# Fitting an antibody to a Streptomyces YwqK family antitoxin

How does a binder meet a surface where opposite charges lie side by side among aromatic rings? The strands and loops of this YwqK family antitoxin, from a Streptomyces toxin-antitoxin system, pose that problem: a side chain attracted to one residue may be repelled by its neighbour.

Target sequence: MKTRIEEDDCDFGDDMLVYHNGEPLTGEVVTRDAEGRMISLVHYVGGITSGPQTHWYADGSKKTEGTVMRGEAVGEWRSWHANGQLSEYTLFSQHGEYMRRQRWDKDGNLTVDKSYTA

Starting antibody Fv: VH: QVQLVQSGAEVRKPGASVTVSCKTSGYTFEDYDLVWVRQAPGQGLEWMGVISLYMHIPYFAQKFKGRVTLTRDTSTSTVFMELSSLRSDDTAIYYCARVSEIPVGGFDYDVFDFWGQGTLVTVSS VL: DIVMTQSPLSLPVTPGEAASISCRSSQSLVNKLGDNDLDWYLQKPGQSPQLLIYLVSKRFTGVPHRFSGSGSGTEFTLKISRVEAEDVGVYYCMQNHKLPTFGQGTKVEIK

Predicted structure:
Amino acid sequence: MKTRIEEDDCDFGDDMLVYHNGEPLTGEVVTRDAEGRMISLVHYVGGITSGPQTHWYADGSKKTEGTVMRGEAVGEWRSWHANGQLSEYTLFSQHGEYMRRQRWDKDGNLTVDKSYTA
Amino acid sequence: QVQLVQSGAEVRKPGASVTVSCKTSGYTFEDYDLVWVRQAPGQGLEWMGVISLYMHIPYFAQKFKGRVTLTRDTSTSTVFMELSSLRSDDTAIYYCARVSEIPVGGFDYDVFDFWGQGTLVTVSS
Amino acid sequence: DIVMTQSPLSLPVTPGEAASISCRSSQSLVNKLGDNDLDWYLQKPGQSPQLLIYLVSKRFTGVPHRFSGSGSGTEFTLKISRVEAEDVGVYYCMQNHKLPTFGQGTKVEIK
């Protein structure tokens, strides 16, 4: 298991890859706010996002989570309003194509429901 | 008043990368999605992708996947679009546009209501 | 992807006369509410595109009443009842039923 790496210790190359200590990064990258709270955890393989991603509000509640395969969102993605209400559900194919997108307002009313499949 | 101001024209050689910025003002940056649309010389409009405020990963049309990165800087209300591995047929004016949601029958309908002024990217040997 | 096909691609008009632009989609644009997800944009010379009409027939804020839209399913029309000099430019239909796609554009110009 790779040690968690701070975003501030990463270099973003001109070739669209993320590096750590001169090597394409494989591992987990942590982003923190000004108070040192973890607000993002992103997995990389060979300098490209790959694997789980989780983002949080400052209070530690989830903001967004999903999975990436070689830089592309796949599977189920969820986001929440700061009040904990689900704000978005998006389903991606294993090839990163939209299949469905749903959104809710802060009161839980469905405001977007779009299907991209036949 | 709502404005989207884009960075200036760029010239690149094939194989290089380019970044176009889109700085927004007159509204709360995080409340609206942004789309990118390009227009080759003498051609029509082509939708490239969207950066969603609800997901931290942008979505791009299939032909641009693997070559395009969108990032954002909330402190300056700016979105950056980077296109890599440039080809001569990437020569185009690149636009950013705001996605506005209009309520219709209890649902929201998306329109592109405000556009940046466009950024000419020229790719030539 | 939904293919949008416009005709004509070039439309020279005499000032004060009507203009009509057709747009056809490769799939039905009818959404779950019974509306059609078809919008019209105008790109005046040297300018960015601007929204004219959304959901087939609804004029966006500030759009003159001489612009009207109609159609359903896969066939749509934009009409300009009396073309003015400021109406010169390229008109695009766009579907937002799936991932957005534009028609090829119709260049309206004064002859």
């Amino acid at each position: 298991m790779k040690t968690r790496i701070e975003e501030d210790d990463c270099d973003f190359g001109d070739d669209m890859l993320v590096y750590h200590n001169g090597e394409p990064l494989t591992g987990e990258v942590v982003t923190r706010d000004a108070e040192g709270r973890m607000i993002s955890l992103v997995h990389y393989v060979g300098g490209i996002t790959s694997g789980p991603q989780t983002h949080w509000y400052a209070d530690g509640s989830k903001k967004t989570e999903g999975t990436v395969m070689r830089g592309e969102a796949v599977g189920e993605w969820r986001s929440w309003h700061a009040n904990g209400q689900l704000s978005e559900y998006t389903l991606f194919s294993q090839h990163g194509e939209y299949m469905r997108r749903q959104r809710w307002d802060k009161d839980g009313n469905l405001t977007v429901d779009k299907s991209y499949t036949a | 008043q709502v404005q989207l101001v884009q960075s200036g024209a760029e010239v690149r050689k094939p194989g290089a990368s380019v970044t176009v910025s889109c700085k927004t003002s007159g509204y709360t940056f995080e409340d609206y999605d942004l789309v990118w649309v390009r227009q080759a010389p003498g051609q029509g409009l082509e939708w490239m992708g969207v950066i969603s405020l609800y997901m931290h990963i942008p979505y791009f049309a299939q032909k641009f996947k693997g070559r395009v990165t969108l990032t954002r800087d909330t402190s300056t209300s700016t979105v950056f679009m980077e296109l890599s591995s440039l080809r001569s047929d990437d020569t185009a004016i690149y636009y950013c546009a705001r996605v506005s949601e209009i309520p219709v029958g209890g649902f929201d309908y998306d329109v592109f209501d405000f556009w940046g002024q466009g950024t000419l990217v020229t790719v030539s040997s | 992807d939904i293919v949008m096909t416009q005709s004509p691609l070039s439309l020279p008009v005499t000032p004060g006369e009507a203009a009509s632009i057709s747009c056809r989609s490769s799939q039905s644009l009818v959404n779950k509410l019974g509306d059609n997800d078809l919008d019209w944009y105008l790109q005046k010379p040297g300018q960015s595109p601007q929204l004219l009409i959304y959901l087939v027939s609804k004029r966006f804020t500030g759009v003159p009443h001489r612009f009207s839209g109609s159609g359903s399913g896969t066939e749509f029309t934009l009409k300009i009842s009396r073309v003015e000099a400021e109406d010169v430019g390229v008109y695009y239909c766009m579907q937002n039923h799936k991932l957005p796609t534009f028609g090829q554009g119709t260049k309206v110009e004064i002859k």

Residues are numbered sequentially along each chain, not by an antibody convention. All structures and binding effects here are inferred by computation, not observed in experiments. Each design is made from, and compared with, the best so far, called the working design.

## The heavy-chain loops and the charged strands

Problem 1. Could changing heavy-chain serine 52 to arginine boost affinity for the target?

Solution. Yes, predicted binding improves, and this becomes the working design. In CDR-H2, serine hardly reaches target Glu88 and Arg103. The longer arginine forms a salt bridge with target Glu88 and a hydrogen bond to target Tyr98, while heavy-chain Tyr54 gains contacts. These gains apparently outweigh the nearby positive charges of target Arg101 and Arg103, and the loss of the latter's bridge to heavy-chain Asp33.

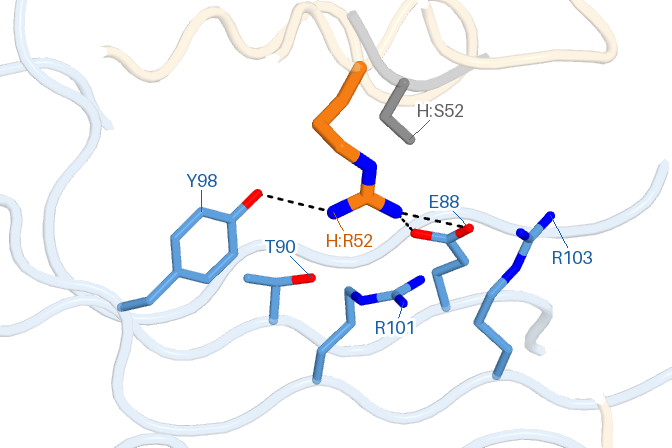
Heavy-chain serine 52 (gray) to arginine (orange), with target Glu88, Tyr98, Arg101 and Arg103 (blue). Here and below, any dashes link polar atoms that lie close in one sampled model; the text counts only contacts that most of the models share.

Problem 2. Does binding respond to changing heavy-chain arginine 52 to phenylalanine, tyrosine 54 to phenylalanine and aspartate 110 to isoleucine?

Solution. It seems to: modelled binding weakens, so the working design stays. Phe52 rests against target Tyr98 and Arg101 but cannot keep arginine's polar bonds. Phe54 lacks the hydroxyl that bonds to target Tyr57 and the Trp80 backbone, and Ile110, in CDR-H3, gives up a salt bridge with target Arg101. Losing polar partners probably hurts, though no single replacement can be blamed.

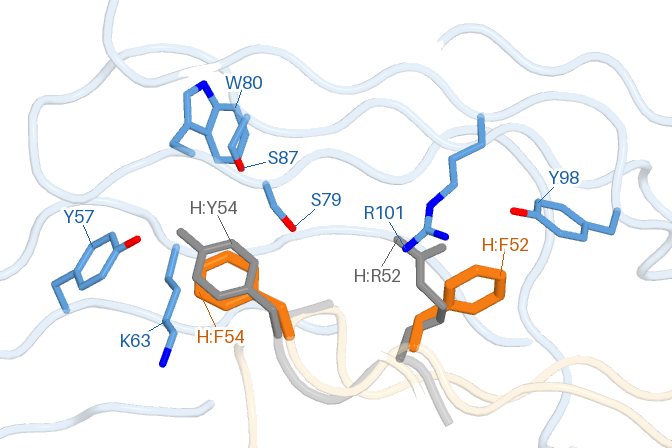
Heavy-chain arginine 52 and tyrosine 54, each to phenylalanine, with target Tyr57, Trp80, Tyr98 and Arg101.

Problem 3. Is heavy-chain glutamate 101 to tyrosine harmful or helpful?

Solution. Helpful, by prediction, and it is carried forward. This CDR-H3 glutamate pairs with target Arg103. Tyrosine instead lies against target Arg103 and Val112 and hydrogen-bonds to target Arg101. A ring with a polar tip seems to suit this patch, even though heavy-chain Asp110 also loses its salt bridge.

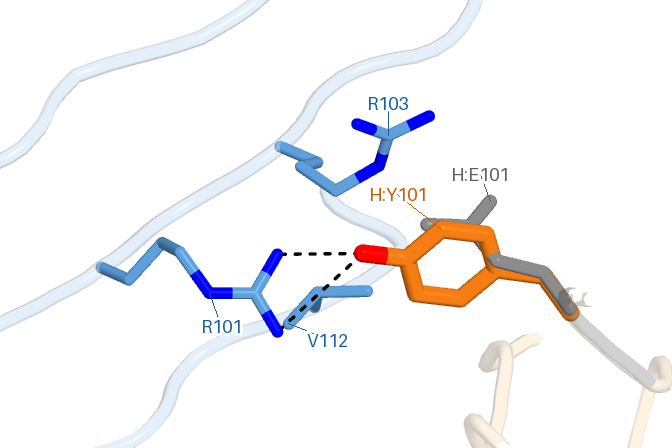
Heavy-chain glutamate 101 to tyrosine, with target Arg101, Arg103 and Val112.

Problem 4. With heavy-chain arginine 52 changed to aspartate, does the antibody hold on as well as before?

Solution. No, its computed hold is far weaker, and arginine stays. Aspartate gains a salt bridge with target Arg101, but loses the bond to target Tyr98 and sets a negative charge beside target Glu88. Turning that attraction into repulsion plausibly contributes to the large drop.

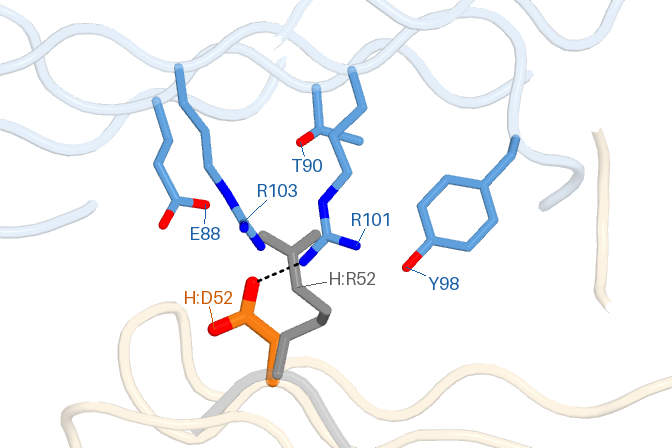
Heavy-chain arginine 52 to aspartate, with target Glu88, Tyr98, Arg101 and Arg103.

## Along CDR-H2 and across to the other loops

Problem 5. Could heavy-chain valine 50 to isoleucine strengthen binding?

Solution. No, binding is expected to stay level, so valine remains. Both side chains only graze target Tyr98, and the extra carbon finds nothing new to rest on.

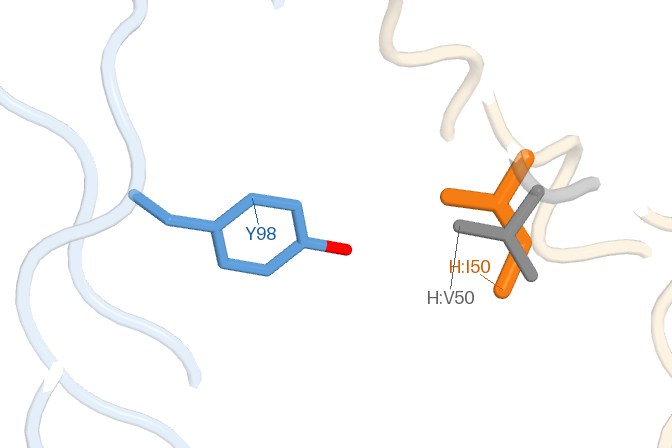
Heavy-chain valine 50 to isoleucine, with target Tyr98.

Problem 6. Tell me whether heavy-chain tyrosine 54 to glycine affects binding.

Solution. It doesn't appear to in the model, and the working design keeps tyrosine. Removing the ring ends packing against target Lys63 and Ser79, along with hydrogen bonds to target Tyr57 and the Trp80 backbone. Glycine bonds through its own backbone to target Thr64. Either that compensates, or the ring contributes less than its contacts suggest.

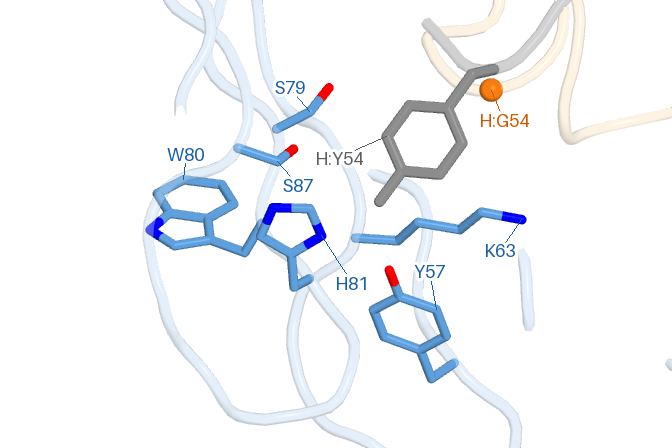
Heavy-chain tyrosine 54 to glycine, with target Tyr57, Lys63, Ser79 and Trp80.

Problem 7. Is it harmful or helpful to combine heavy-chain tyrosine 54 to arginine, heavy-chain aspartate 110 to glutamate and light-chain leucine 33 to phenylalanine?

Solution. Helpful, as computed, and all three enter the working design. Arg54 preserves tyrosine's hydrogen bonds and adds a backbone bond to target Thr64. The other two positions previously lack stable partners. Now Glu110, a carbon longer than aspartate, bridges to target Arg101, and Phe33 in CDR-L1 leans on target Asp113. The gain belongs to the set, and comes despite heavy-chain Arg52 losing its bridge to target Glu88.

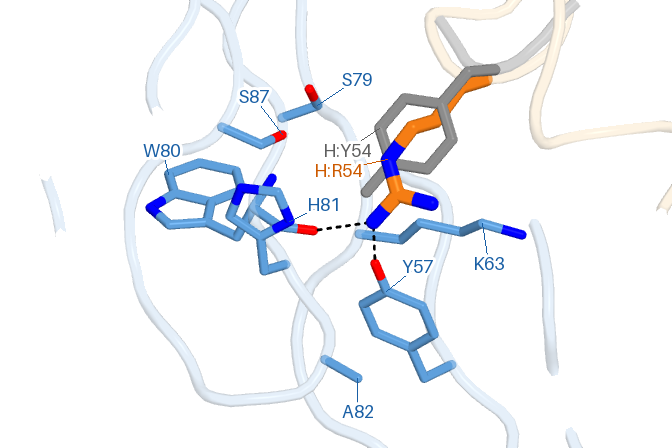
Heavy-chain tyrosine 54 to arginine, with target Tyr57, Lys63, Ser79 and Trp80.

Problem 8. Does the design with heavy-chain isoleucine 57 to leucine still grip as well?

Solution. Yes, about as well by prediction, so isoleucine stays. Both isomers nestle against target Trp77 and Phe92, an aromatic patch that seems to accept either branching pattern.

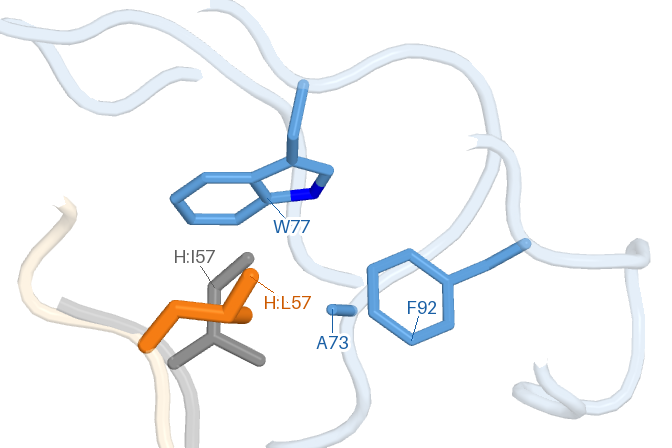
Heavy-chain isoleucine 57 to leucine, with target Ala73, Trp77 and Phe92.

## CDR-H3, CDR-H2 and the target's arginines

Problem 9. Could heavy-chain phenylalanine 107 to isoleucine raise affinity?

Solution. No, predicted affinity stays level, and phenylalanine is retained. Either residue merely brushes target Thr111, so there is probably little packing to lose.

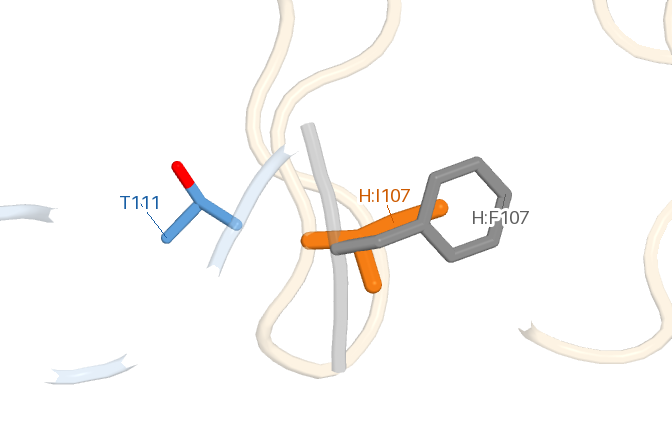
Heavy-chain phenylalanine 107 to isoleucine, with target Thr111.

Problem 10. Tell me whether heavy-chain tyrosine 59 to arginine, tyrosine 101 to leucine and glycine 106 to arginine together affect binding.

Solution. They seem to: computed binding weakens greatly, and the design is dropped. Position 59 leaves target Glu97 and Tyr98 for a salt bridge with target Glu72 and contacts at His95 and Gly96. Leu101 abandons tyrosine's partners for target Lys114 and Tyr116, while Arg106, like the glycine, scarcely meets the target. The whole antibody shifts, so the loss cannot be assigned to one position.

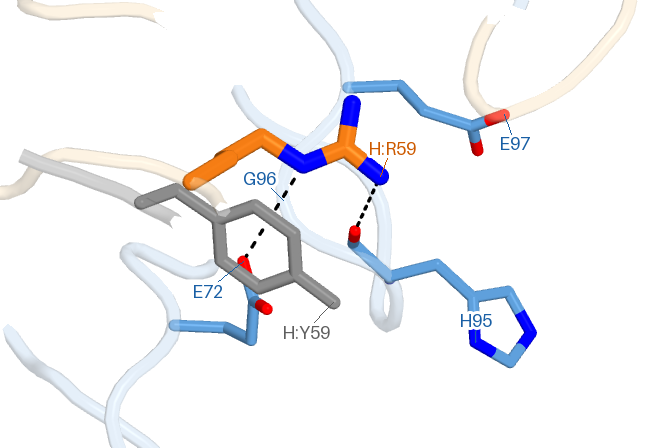
Heavy-chain tyrosine 59 to arginine, with the earlier binder overlaid on the new pose, beside target Glu72, His95, Gly96 and Glu97.

Problem 11. Does heavy-chain glutamate 110 to methionine harm or help?

Solution. It harms predicted binding, so glutamate stays. Methionine is long but uncharged, and only skims target Arg101 and Lys114. Heavy-chain Asp33 takes up a bridge to target Arg101, while some contacts with target Glu97 and Asp113 disappear. The result suggests that an acid at position 110 is worth keeping.

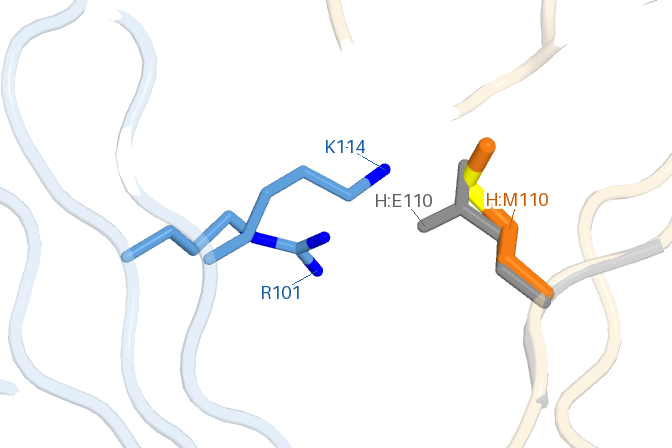
Heavy-chain glutamate 110 to methionine, with target Arg101 and Lys114.

Problem 12. After heavy-chain aspartate 33 to glutamate, tyrosine 59 to aspartate and tyrosine 101 to arginine, does the antibody hold on as well?

Solution. No, it is predicted to hold far less well, and none is kept. Position 33 in CDR-H1, previously unengaged, bridges to target Arg103 but approaches the like charge of target Glu88. Asp59 loses touch with target Glu97 and Tyr98, and the new heavy-chain arginine faces target Arg103. Lost aromatic packing and added repulsion probably act together.

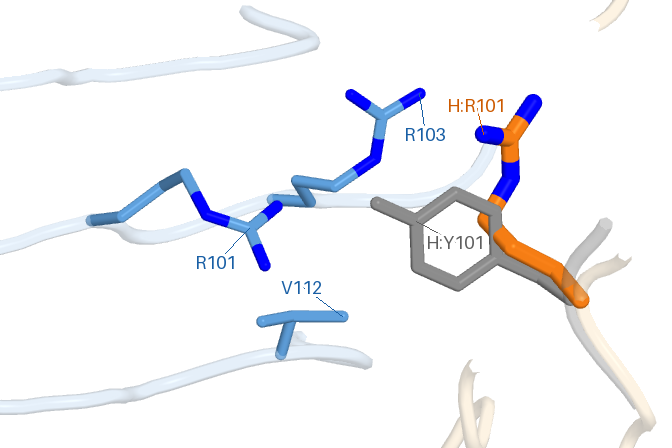
Heavy-chain tyrosine 101 to arginine, with target Arg101, Arg103 and Val112.

Problem 13. Could heavy-chain arginine 52 to tyrosine tighten binding?

Solution. No, it reduces modelled binding, and arginine remains. Tyrosine keeps the hydrogen bond to target Tyr98, packs against it and target Arg101, and removes a like-charge pairing, so its own contacts do not explain the decline. The cost may lie elsewhere, as heavy-chain Tyr59 lets go of target Glu97 and heavy-chain Met55 leaves target Ser79.

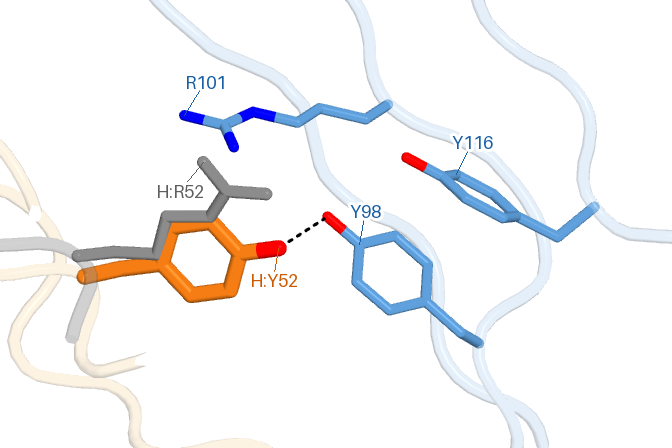
Heavy-chain arginine 52 to tyrosine, with target Tyr98, Arg101 and Tyr116.

## The aromatic patch and the strand beside CDR-L1

Problem 14. Tell me whether binding changes with heavy-chain isoleucine 57 to proline, tyrosine 101 to arginine and aspartate 108 to glutamate.

Solution. It seems to: predicted binding weakens, and the working design stands. Pro57 keeps target Trp77 but trades Phe92 for Val68 and Ala73. The new arginine sits near target Arg101 and Arg103, without tyrosine's hydrogen bond. Glu108 retains the packing and backbone pairing with target Thr111, making the other two replacements the likelier causes.

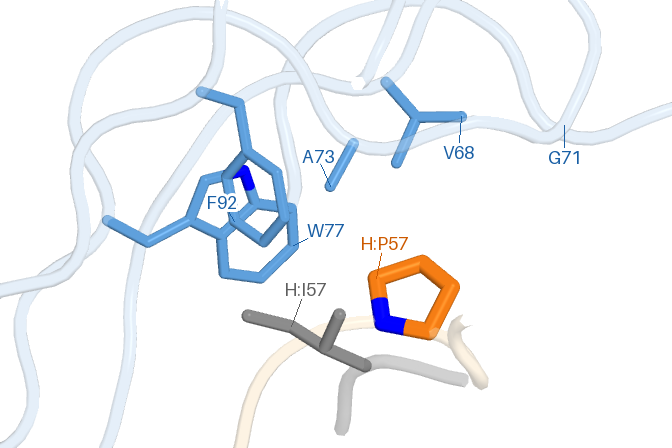
Heavy-chain isoleucine 57 to proline, with target Val68, Ala73, Trp77 and Phe92.

Problem 15. Is heavy-chain proline 58 to threonine harmful or helpful?

Solution. Helpful, the prediction says, and it joins the working design. Neither residue makes lasting contact with the target, so the effect looks indirect. Releasing proline's backbone constraint may let CDR-H2 settle: heavy-chain Arg54 now packs against target Lys63, and heavy-chain Tyr59 against target Phe92. Both contacts also arise in design 8, alongside losses and with no net gain, so this explanation is tentative.

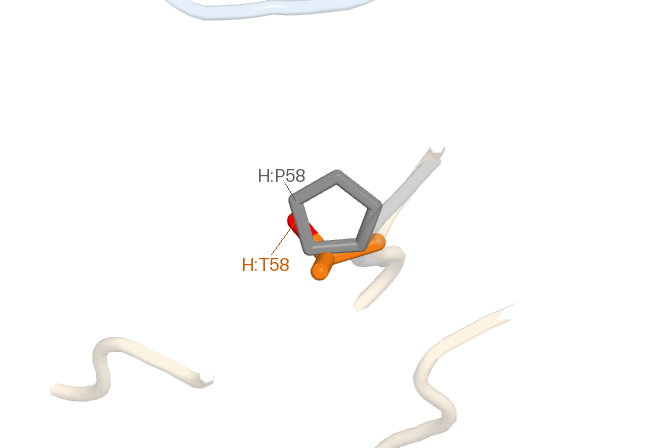
Heavy-chain proline 58 to threonine, with no target residue near enough to draw.

Problem 16. With light-chain phenylalanine 33 changed to valine, is the target held as firmly?

Solution. Yes, about as firmly in the model, and phenylalanine stays. The smaller valine loses the ring's packing against target Val112 and Asp113, which suggests that this packing adds little.

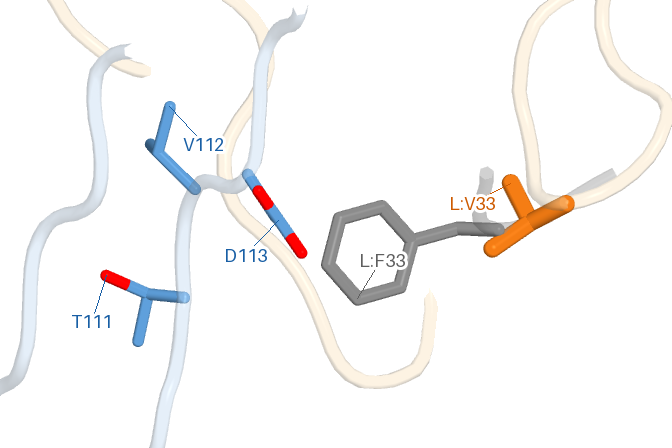
Light-chain phenylalanine 33 to valine, with target Thr111, Val112 and Asp113.

## The whole interface

Design 15 is the best overall, with a confidently modelled interface and far better predicted binding than the start. It carries heavy-chain Arg52, Arg54, Thr58, Tyr101 and Glu110, plus light-chain Phe33.

Final sequence: VH: QVQLVQSGAEVRKPGASVTVSCKTSGYTFEDYDLVWVRQAPGQGLEWMGVIRLRMHITYFAQKFKGRVTLTRDTSTSTVFMELSSLRSDDTAIYYCARVSYIPVGGFDYEVFDFWGQGTLVTVSS VL: DIVMTQSPLSLPVTPGEAASISCRSSQSLVNKFGDNDLDWYLQKPGQSPQLLIYLVSKRFTGVPHRFSGSGSGTEFTLKISRVEAEDVGVYYCMQNHKLPTFGQGTKVEIK

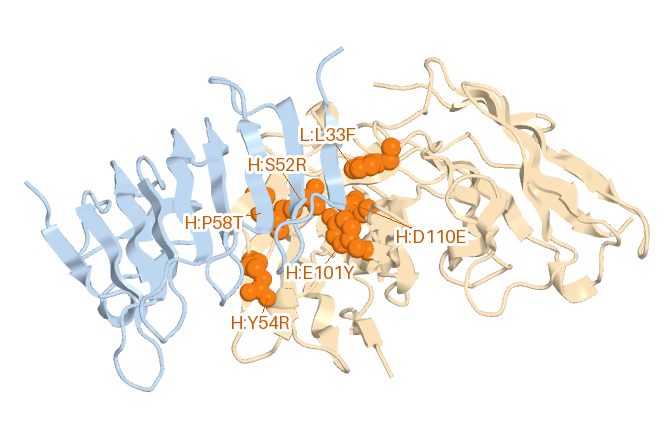
The final complex, with the target pale blue, the binder pale orange and side chains that differ from the start as orange spheres.

Around target Tyr98, Arg101 and Arg103, the predictions favor a mixture on the heavy chain: a long, positive hydrogen-bond donor at 52, a hydroxyl-bearing ring at 101 and an acid with enough reach at 110. They also favor threonine over proline at heavy-chain 58, between a branched hydrophobic residue at 57 and a tyrosine at 59, which together cover target Trp77, Phe92 and Tyr98.

Heavy-chain Asp108 pairs with the backbone of target Thr111, while light-chain Lys32, Asn96, Lys98 and Leu99 line target Asp113 through Thr117, although those light-chain positions are untested. Heavy-chain 50, 54 and 107 and light-chain 33 tolerate the single replacements tried.

The predictions argue against aspartate or tyrosine at heavy-chain 52, methionine at 110, and combinations that remove the tyrosine at 101, especially along with the one at 59. A new salt bridge is no assurance of better predicted binding when it brings a like charge close or displaces existing packing.